The target is a YdhG-like domain-containing protein from Propionibacteriaceae.

Target sequence: MAENKPQTVDEYVESVPAASREHFDELRRLARESLPAATEVLGYGILGYQVPGRKGRAYISGWRDHVAIYPIPGDDELAAELAPFQRGKGTLWFTLTEPLPAELIRRTLRALLG

Starting antibody Fv, with heavy (HC) and light (LC) chains each numbered sequentially: VH: QVQLQESGPGLVKPSETLSLTCTVSGFSVSDYFLHWVRQAPGKGLEWLGVILADGYTTYNTPFTSRLTISVDTSKNQFSLKLSSVTAADTAVYYCARDLYEFIDHWGQGTLVTVSS VL: EIVLTQSPDFQSVTPKEKVTITCRASQSVNNNLHWYQQKPDQSPKLLIKHANELLSGIPSRFSGSGSGTDFTLTINSLEAEDAATYYCQQNKGTDMTFGQGTKLEIK

Co-folded model of the target and the binder:
């Protein structure tokens, strides 16, 4: 039972489970690289990215058994490549037992906010 | 057409569990972040919690120990359980759809009265 | 927790008047500030997202402005159907929060 809710980005990042630490840190690095104009914010109890002057956000999260990106981009070709990682229509789910598809993730983040 | 509809008992006794279901149409519960929000009579809106598209939940701090939000994708529904209720939990309860910062659709609302 | 404080709590208004409602956030929310209208005995309805973007189908007499901590909802020429309670909402912090509401009634 995780009862302590983070109040800042730093607190959220520190709260990411040890099991997903490596994957989450890589995901955050990809987000920072792909979205150099974005600001890190806290929303829904997880890490969000917002570009000043641009509407909307993308979110990343680390859990005990996966890391995730929200939402899924609307580009049809990119969405087809993302299908193996899709859970529902709003979540990209990445197992901790495989490497992150870094280039696909960069393209995804740029499509959401770049 | 996007619709959300709350259902459940309108009267709950103190110390018992308040249980509500939101049935949705026009979208899948697995496609969006989904909220419960309540409004005590004559009062403002109070956010209770959210279930993320992957099934994980975050609750408003005062409710962390009493609130469970869950989803049933086969029925296209999501639910709220609030344990150990008191008269202070009397309110209209809304389910709501999130569009990644704001709520774009609200349910009709259902009044739940906590009374002996 | 980010607290949203609206002003005024209540205003009695005449049709055709310009009405201004404010929302002040305890911390900057950038443009993550949204406005809802709740008519008597109805669910809230989203009017404005991201401080100043009117939703499709919302009359142009409604407008929003502001960024950071100070936000304004304006109704330029009030109509009778605009009698309602108005809420601002933010989702930057860990908890989504609403302002306490501003009730508009027709004189």
């Amino acid at each position: 039972m995780a009862e302590n809710k983070p109040q800042t980005v730093d607190e959220y990042v520190e709260s990411v489970p040890a099991a997903s630490r490596e994957h989450f840190d890589e995901l955050r690095r990809l987000a920072r690289e792909s979205l150099p104009a974005a600001t890190e914010v806290l929303g829904y109890g997880i890490l969000g990215y917002q570009v000043p002057g641009r509407k909307g956000r993308a979110y990343i999260s680390g859990w005990r058994d996966h890391v995730a990106i929200y939402p899924i981009p609307g580009d049809d070709e990119l969405a087809a490549e993302l299908a193996p990682f899709q859970r529902g229509k709003g979540t990209l789910w990445f197992t901790l037992t495989e490497p992150l598809p870094a280039e696909l993730i960069r393209r995804t983040l740029r499509a959401l906010l770049g | 057409q996007v619709q959300l509809q709350e259902s459940g008992p309108g009267l709950v006794k103190p110390s018992e569990t308040l249980s509500l279901t939101c049935t949705v149409s026009g979208f899948s519960v697995s496609d969006y972040f989904l909220h419960w929000v309540r409004q005590a009579p004559g009062k403002g809106l109070e956010w209770l919690g959210v279930i993320l598209a992957d099934g994980y939940t975050t609750y408003n701090t005062p409710f962390t120990s009493r609130l469970t939000i869950s989803v049933d994708t086969s029925k296209n529904q999501f639910s709220l359980k609030l344990s150990s209720v008191t008269a202070a939990d009397t309110a209209v309860y809304y389910c709501a759809r999130d569009l990644y910062e704001f709520i774009d659709h609200w349910g009709q609302g259902t009044l739940v009265t906590v009374s002996s | 927790e980010i607290v949203l404080t609206q002003s005024p709590d209540f205003q009695s208004v005449t049709p055709k008047e310009k009405v201004t409602i404010t929302c002040r956030a305890s911390q900057s929310v950038n443009n993550n500030l949204h406005w809802y209208q709740q008519k008597p005995d109805q669910s809230p309805k989203l009017l404005i997202k991201h401080a100043n973007e009117l939703l499709s189908g919302i009359p142009s007499r409604f407008s929003g402005s502001g960024s950071g901590t100070d936000f304004t909802l304006t109704i330029n020429s009030l109509e009778a159907e605009d009698a309602a309670t108005y809420y601002c909402q933010q989702n930057k912090g860990t908890d989504m929060t609403f302002g306490q509401g501003t009730k508009l009634e027709i004189k």

The structures are computed rather than measured, so read every effect on binding as a prediction.

Problem: HC Asp98, in CDR-H3, hydrogen bonds to target Tyr44 and rests against it. What does the swap D98S do?

Solution: The calculation disfavors it, and the starting design remains the baseline. Serine only grazes Tyr44, and the HC Glu101 backbone loses its bond to that residue. Other contacts with Tyr44 form, including a bond from the HC Tyr100 backbone, but apparently cannot replace the aspartate.

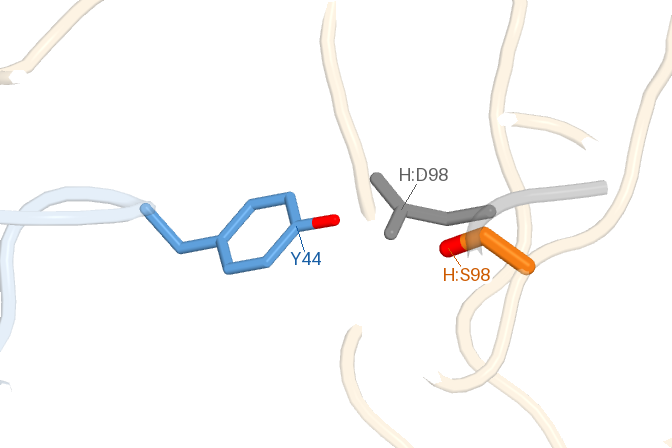
HC D98S, with the old side chain in gray, the new one in orange and target Tyr44 in blue. Throughout, dashed lines are the polar contacts of just the one model drawn; the description keeps to bonds found in a majority of the models.

Problem: HC Phe33, in CDR-H1, lies against target Tyr44 and Tyr70. How does F33R fare?

Solution: It is predicted to destabilize the complex greatly. Arginine still meets Tyr44 but loses Tyr70. A flexible, charged side chain is probably a poor substitute for a flat ring beside these aromatics.

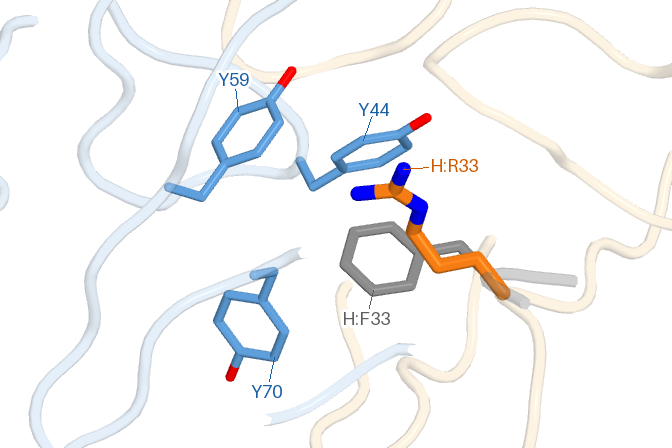
HC F33R with target Tyr44, Tyr59 and Tyr70.

Problem: HC D98W puts a bulky indole in place of the aspartate bonded to target Tyr44. What follows?

Solution: The swap is computed to be highly unfavorable. No reliable binding arrangement emerges, so there are no contacts to inspect. Tryptophan may crowd the site while also removing the hydrogen bond acceptor.

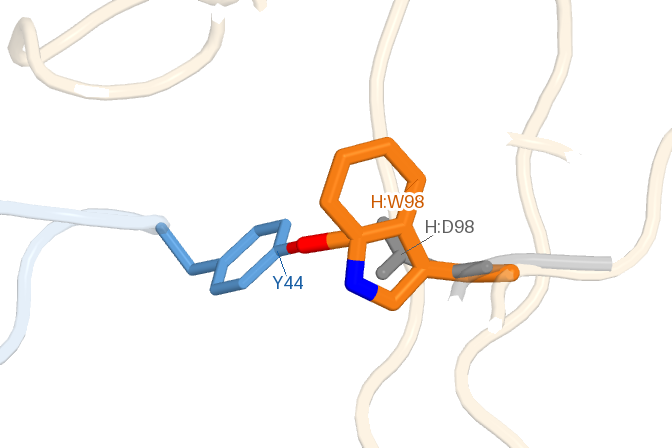
HC D98W with target Tyr44.

Problem: HC F33Y adds a hydroxyl to the ring that touches target Tyr44 and Tyr70. Does that matter?

Solution: Yes, it is disfavored by the calculation. The new ring touches the same tyrosines, so the contacts do not explain the result. One possibility is that the hydroxyl is costly to bury here.

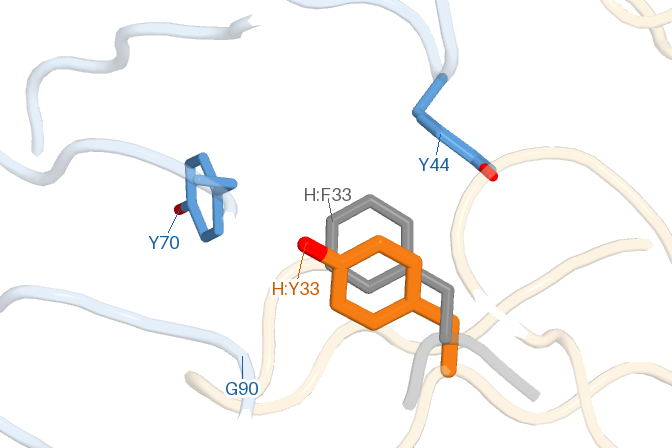
HC F33Y with target Tyr44, Tyr70 and Gly90.

Problem: What if HC D98G removes the side chain that bonds to target Tyr44 altogether?

Solution: A large destabilization is predicted, and the binder cannot be placed with confidence. Glycine may loosen the loop as well as giving up the bond. With serine and tryptophan also disfavored, aspartate's size and polar tip both seem to matter.

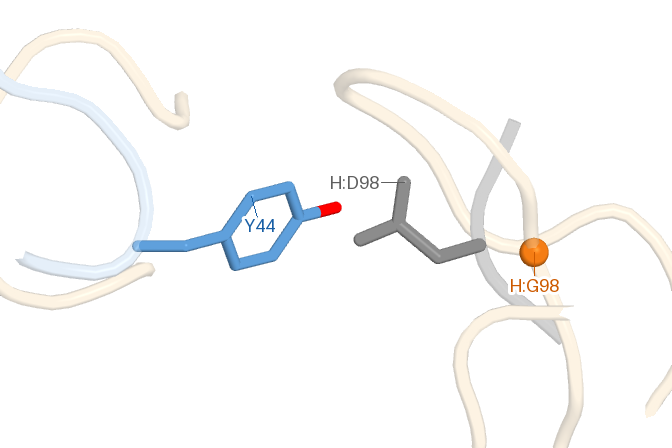
HC D98G with target Tyr44.

Problem: HC Asp31, in CDR-H1, only brushes target Gly88. What comes of the much larger side chain in D31W?

Solution: The calculation is essentially indifferent, and the baseline stands. Tryptophan settles against target Gly88 and Lys89, while LC Asn91 stops leaning on target Tyr44. Extra contact with this target loop may be worth little.

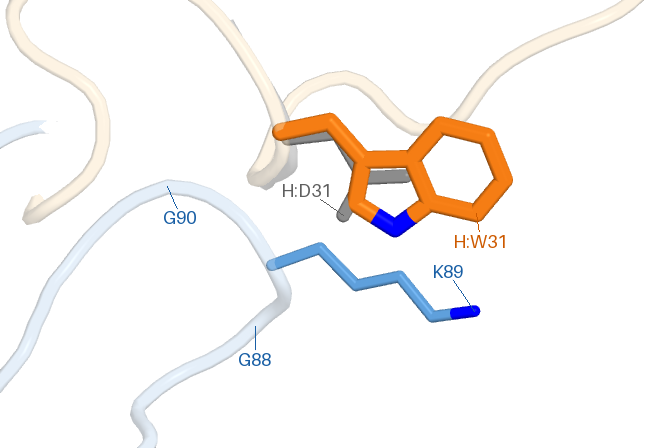
HC D31W with target Gly88, Lys89 and Gly90.

Problem: HC D31N keeps the shape of the aspartate near target Gly88 but removes its charge. What is the effect?

Solution: Predicted stability hardly moves, so the swap is left out. Asparagine sits more snugly against Gly88. This position appears to tolerate changes in both size and charge.

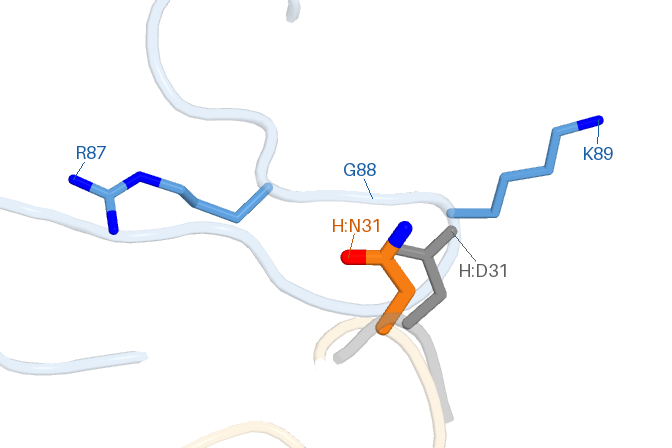
HC D31N with target Arg87, Gly88 and Lys89, the old binder overlaid on the new pose.

Problem: HC Tyr100, in CDR-H3, contacts target Tyr70 and Pro71. How does the complex respond to Y100Q?

Solution: This trial is computed to be about neutral, and tyrosine stays. Glutamine keeps Pro71 but loses Tyr70, which suggests that a ring is dispensable here.

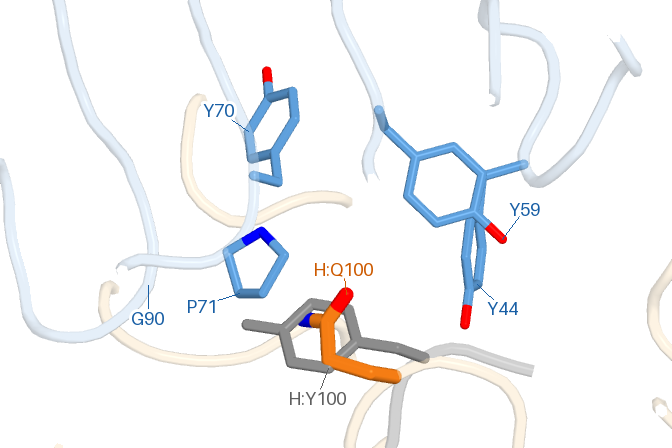
HC Y100Q with target Tyr44, Tyr70 and Pro71.

Problem: LC Lys92, in CDR-L3, makes glancing contact with target Leu42, Gly43 and Arg57. What happens when K92E reverses its charge?

Solution: The calculation strongly favors the swap, and this design becomes the baseline. Glutamate forms a salt bridge with target Arg57 and a hydrogen bond to target Gln50, while its backbone also bonds to Arg57. Elsewhere, HC Tyr56 gains a bond to the backbone of target Gly45. The likely reason for the gain is that repulsion between positive charges has become attraction.

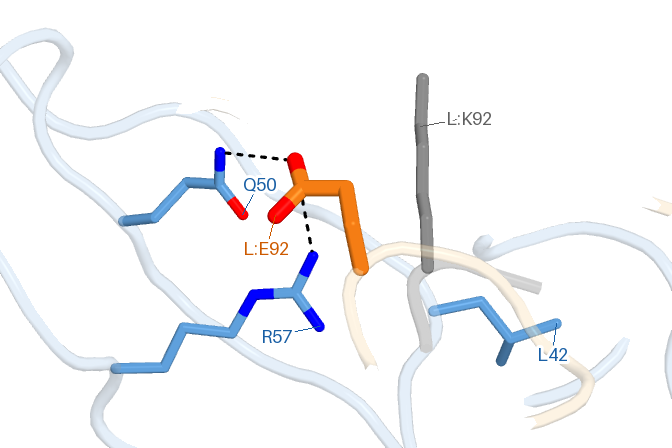
LC K92E with target Leu42, Gln50 and Arg57.

Problem: LC Thr94, also in CDR-L3, rests on target Leu42. What does trimming its methyl group with T94S do?

Solution: Little change is predicted, and threonine is retained. Serine gives up Leu42 and hydrogen bonds to target Gln7, perhaps an even trade of nonpolar contact for polar.

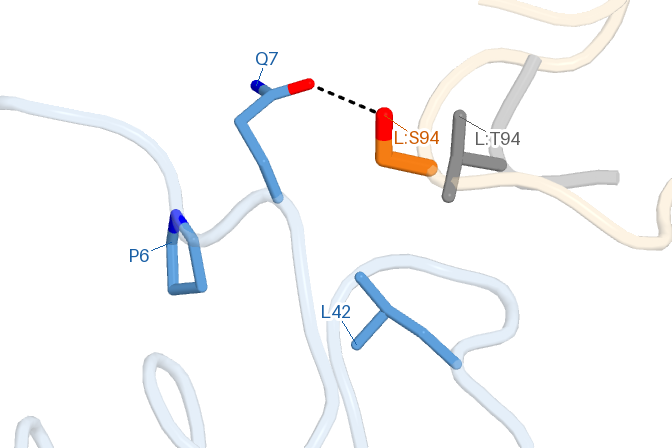
LC T94S with target Pro6, Gln7 and Leu42.

Problem: HC Tyr56, in CDR-H2, now touches target Met1, Gly45, Ile46 and Trp63, and bonds to the Gly45 backbone. How does the smaller ring of Y56H compare?

Solution: The two come out roughly level in the calculation, leaving the baseline unchanged. Histidine keeps only Trp63, so the tyrosine's other contacts probably contribute little.

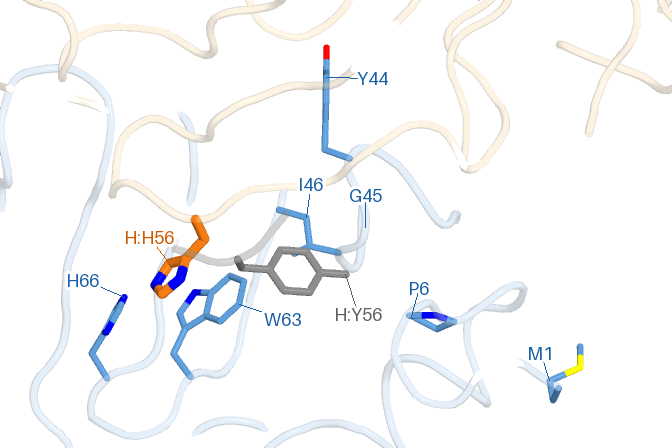
HC Y56H with target Met1, Gly45, Ile46 and Trp63.

Problem: HC F33G takes away the ring lying on target Tyr44 and Tyr70. What is the result?

Solution: It is computed to be unfavorable. Glycine has no lasting contact with the target, and HC Thr58 loses its bond to the Tyr44 backbone. Taken with arginine and tyrosine, this suggests that the site prefers a wholly nonpolar ring.

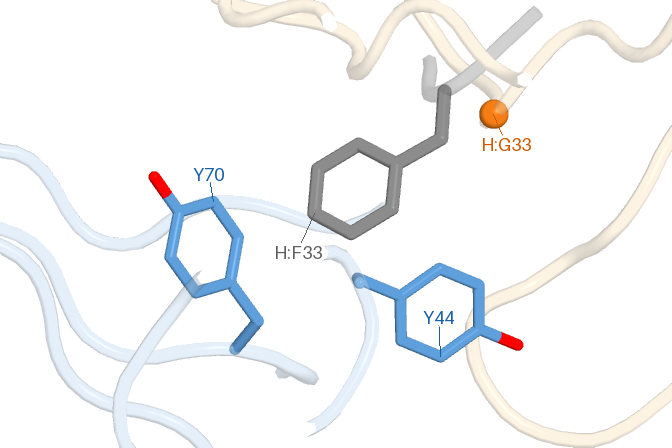
HC F33G with target Tyr44 and Tyr70.

Problem: HC Y56L puts a branched aliphatic group where tyrosine meets target Met1, Gly45, Ile46 and Trp63. How does it do?

Solution: Leucine is predicted to destabilize the complex. Like histidine, it keeps only Trp63, so the lost partners alone cannot explain the difference. A flat aromatic ring may fit against that indole better than leucine does.

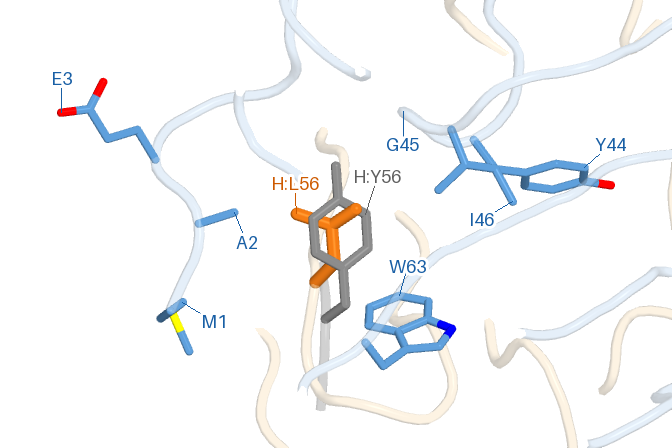
HC Y56L with target Met1, Gly45, Ile46 and Trp63.

Problem: LC Met96, in CDR-L3, makes no consistent contact with the target. What does M96W change?

Solution: The swap is computed to be favorable and joins LC K92E in the baseline. Tryptophan reaches target Tyr44, plausibly filling space around a ring that the heavy chain already holds. HC Asp54 and HC Thr61 gain bonds to target His66 and Lys5, respectively, while HC Tyr56 lets go of target Gly45.

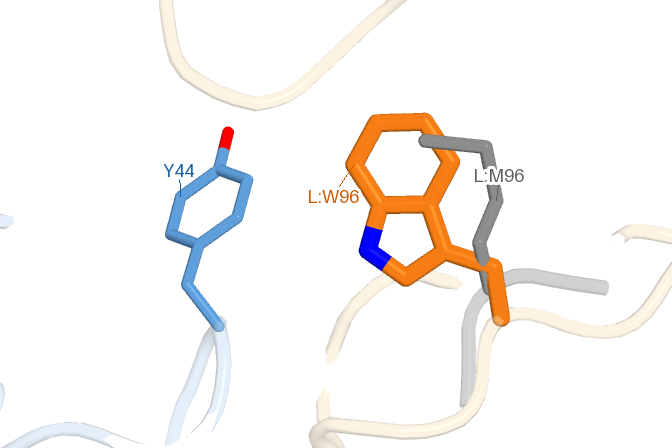
LC M96W with target Tyr44.

Problem: LC Asn52, in CDR-L2, hydrogen bonds to target Lys55. What does a negative charge from N52D bring?

Solution: Predicted stability stays about the same, and the swap is not kept. The hydrogen bond becomes a salt bridge. Lys55 already pairs with LC Glu53, so another acid may add little.

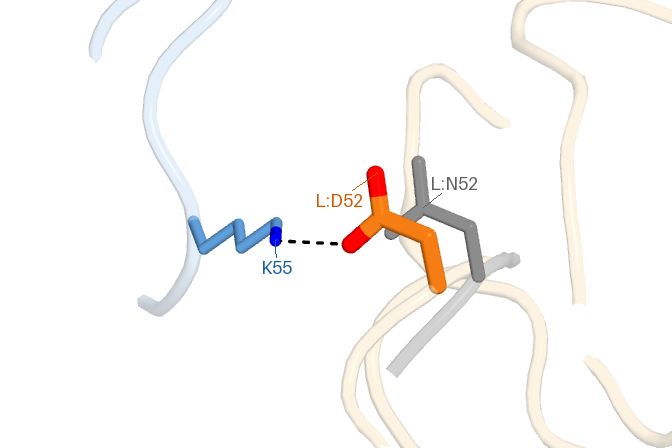
LC N52D with target Lys55.

Problem: LC Asn91, in CDR-L3, bonds through its backbone to target Arg57. Does changing the side chain with N91H make a difference?

Solution: It does, as the calculation disfavors histidine. The backbone bond survives, but LC Thr94 loses its contact with target Tyr44 and its bond to the target Gly45 backbone. The larger side chain may shift the loop.

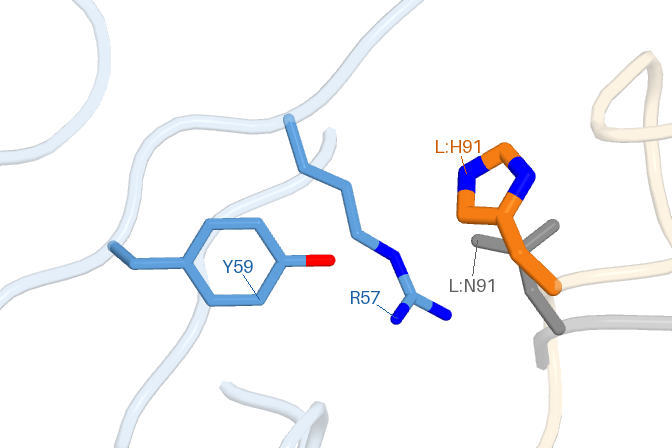
LC N91H with target Arg57 and Tyr59.

Problem: LC Gly93, in the same loop, just skims target Leu42. What happens when G93T gives it a side chain?

Solution: The computed effect is close to neutral, and glycine remains. Threonine likewise only skims Leu42, and the LC Asn91 backbone loses its bond to target Arg57, among other shifts. The added atoms seem to find no useful partner.

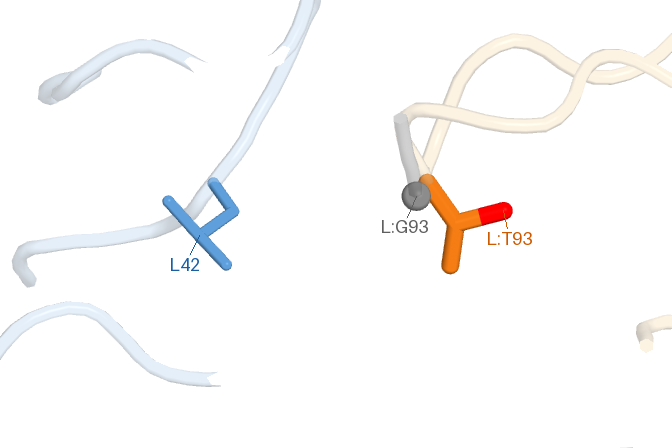
LC G93T with target Leu42.

The best design overall is LC K92E + M96W, with the heavy chain unchanged. The calculation strongly favors it over the start.

Final sequence: VH: QVQLQESGPGLVKPSETLSLTCTVSGFSVSDYFLHWVRQAPGKGLEWLGVILADGYTTYNTPFTSRLTISVDTSKNQFSLKLSSVTAADTAVYYCARDLYEFIDHWGQGTLVTVSS VL: EIVLTQSPDFQSVTPKEKVTITCRASQSVNNNLHWYQQKPDQSPKLLIKHANELLSGIPSRFSGSGSGTDFTLTINSLEAEDAATYYCQQNEGTDWTFGQGTKLEIK

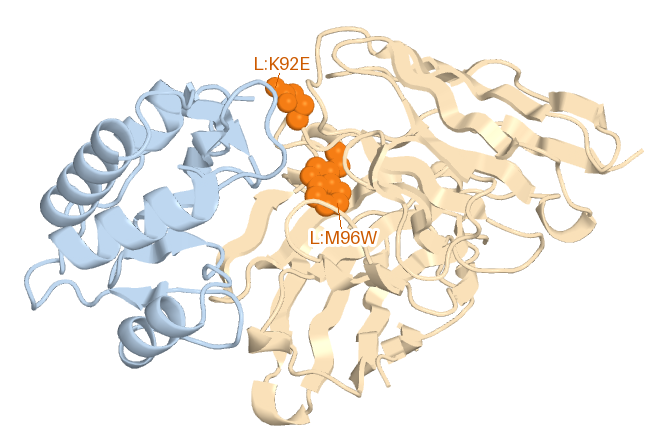
The final complex, with the target in pale blue, the binder in pale orange and the side chains of LC K92E + M96W as orange spheres.

The predictions favor a binder that surrounds target Tyr44, with aspartate at HC 98 to hydrogen bond to it, phenylalanine at HC 33 against it and target Tyr70, and tryptophan at LC 96 for added packing. They also favor glutamate at LC 92 opposite target Arg57, an aromatic ring at HC 56 against target Trp63, and asparagine over histidine at LC 91.

HC 31 and 100 and LC 52, 93 and 94 accept the swaps tried, with no clear computed gain. The changes to avoid, on these predictions, are shrinking or enlarging HC Asp98, removing the HC Phe33 ring or adding polarity there, putting leucine at HC 56, and leaving a positive charge at LC 92.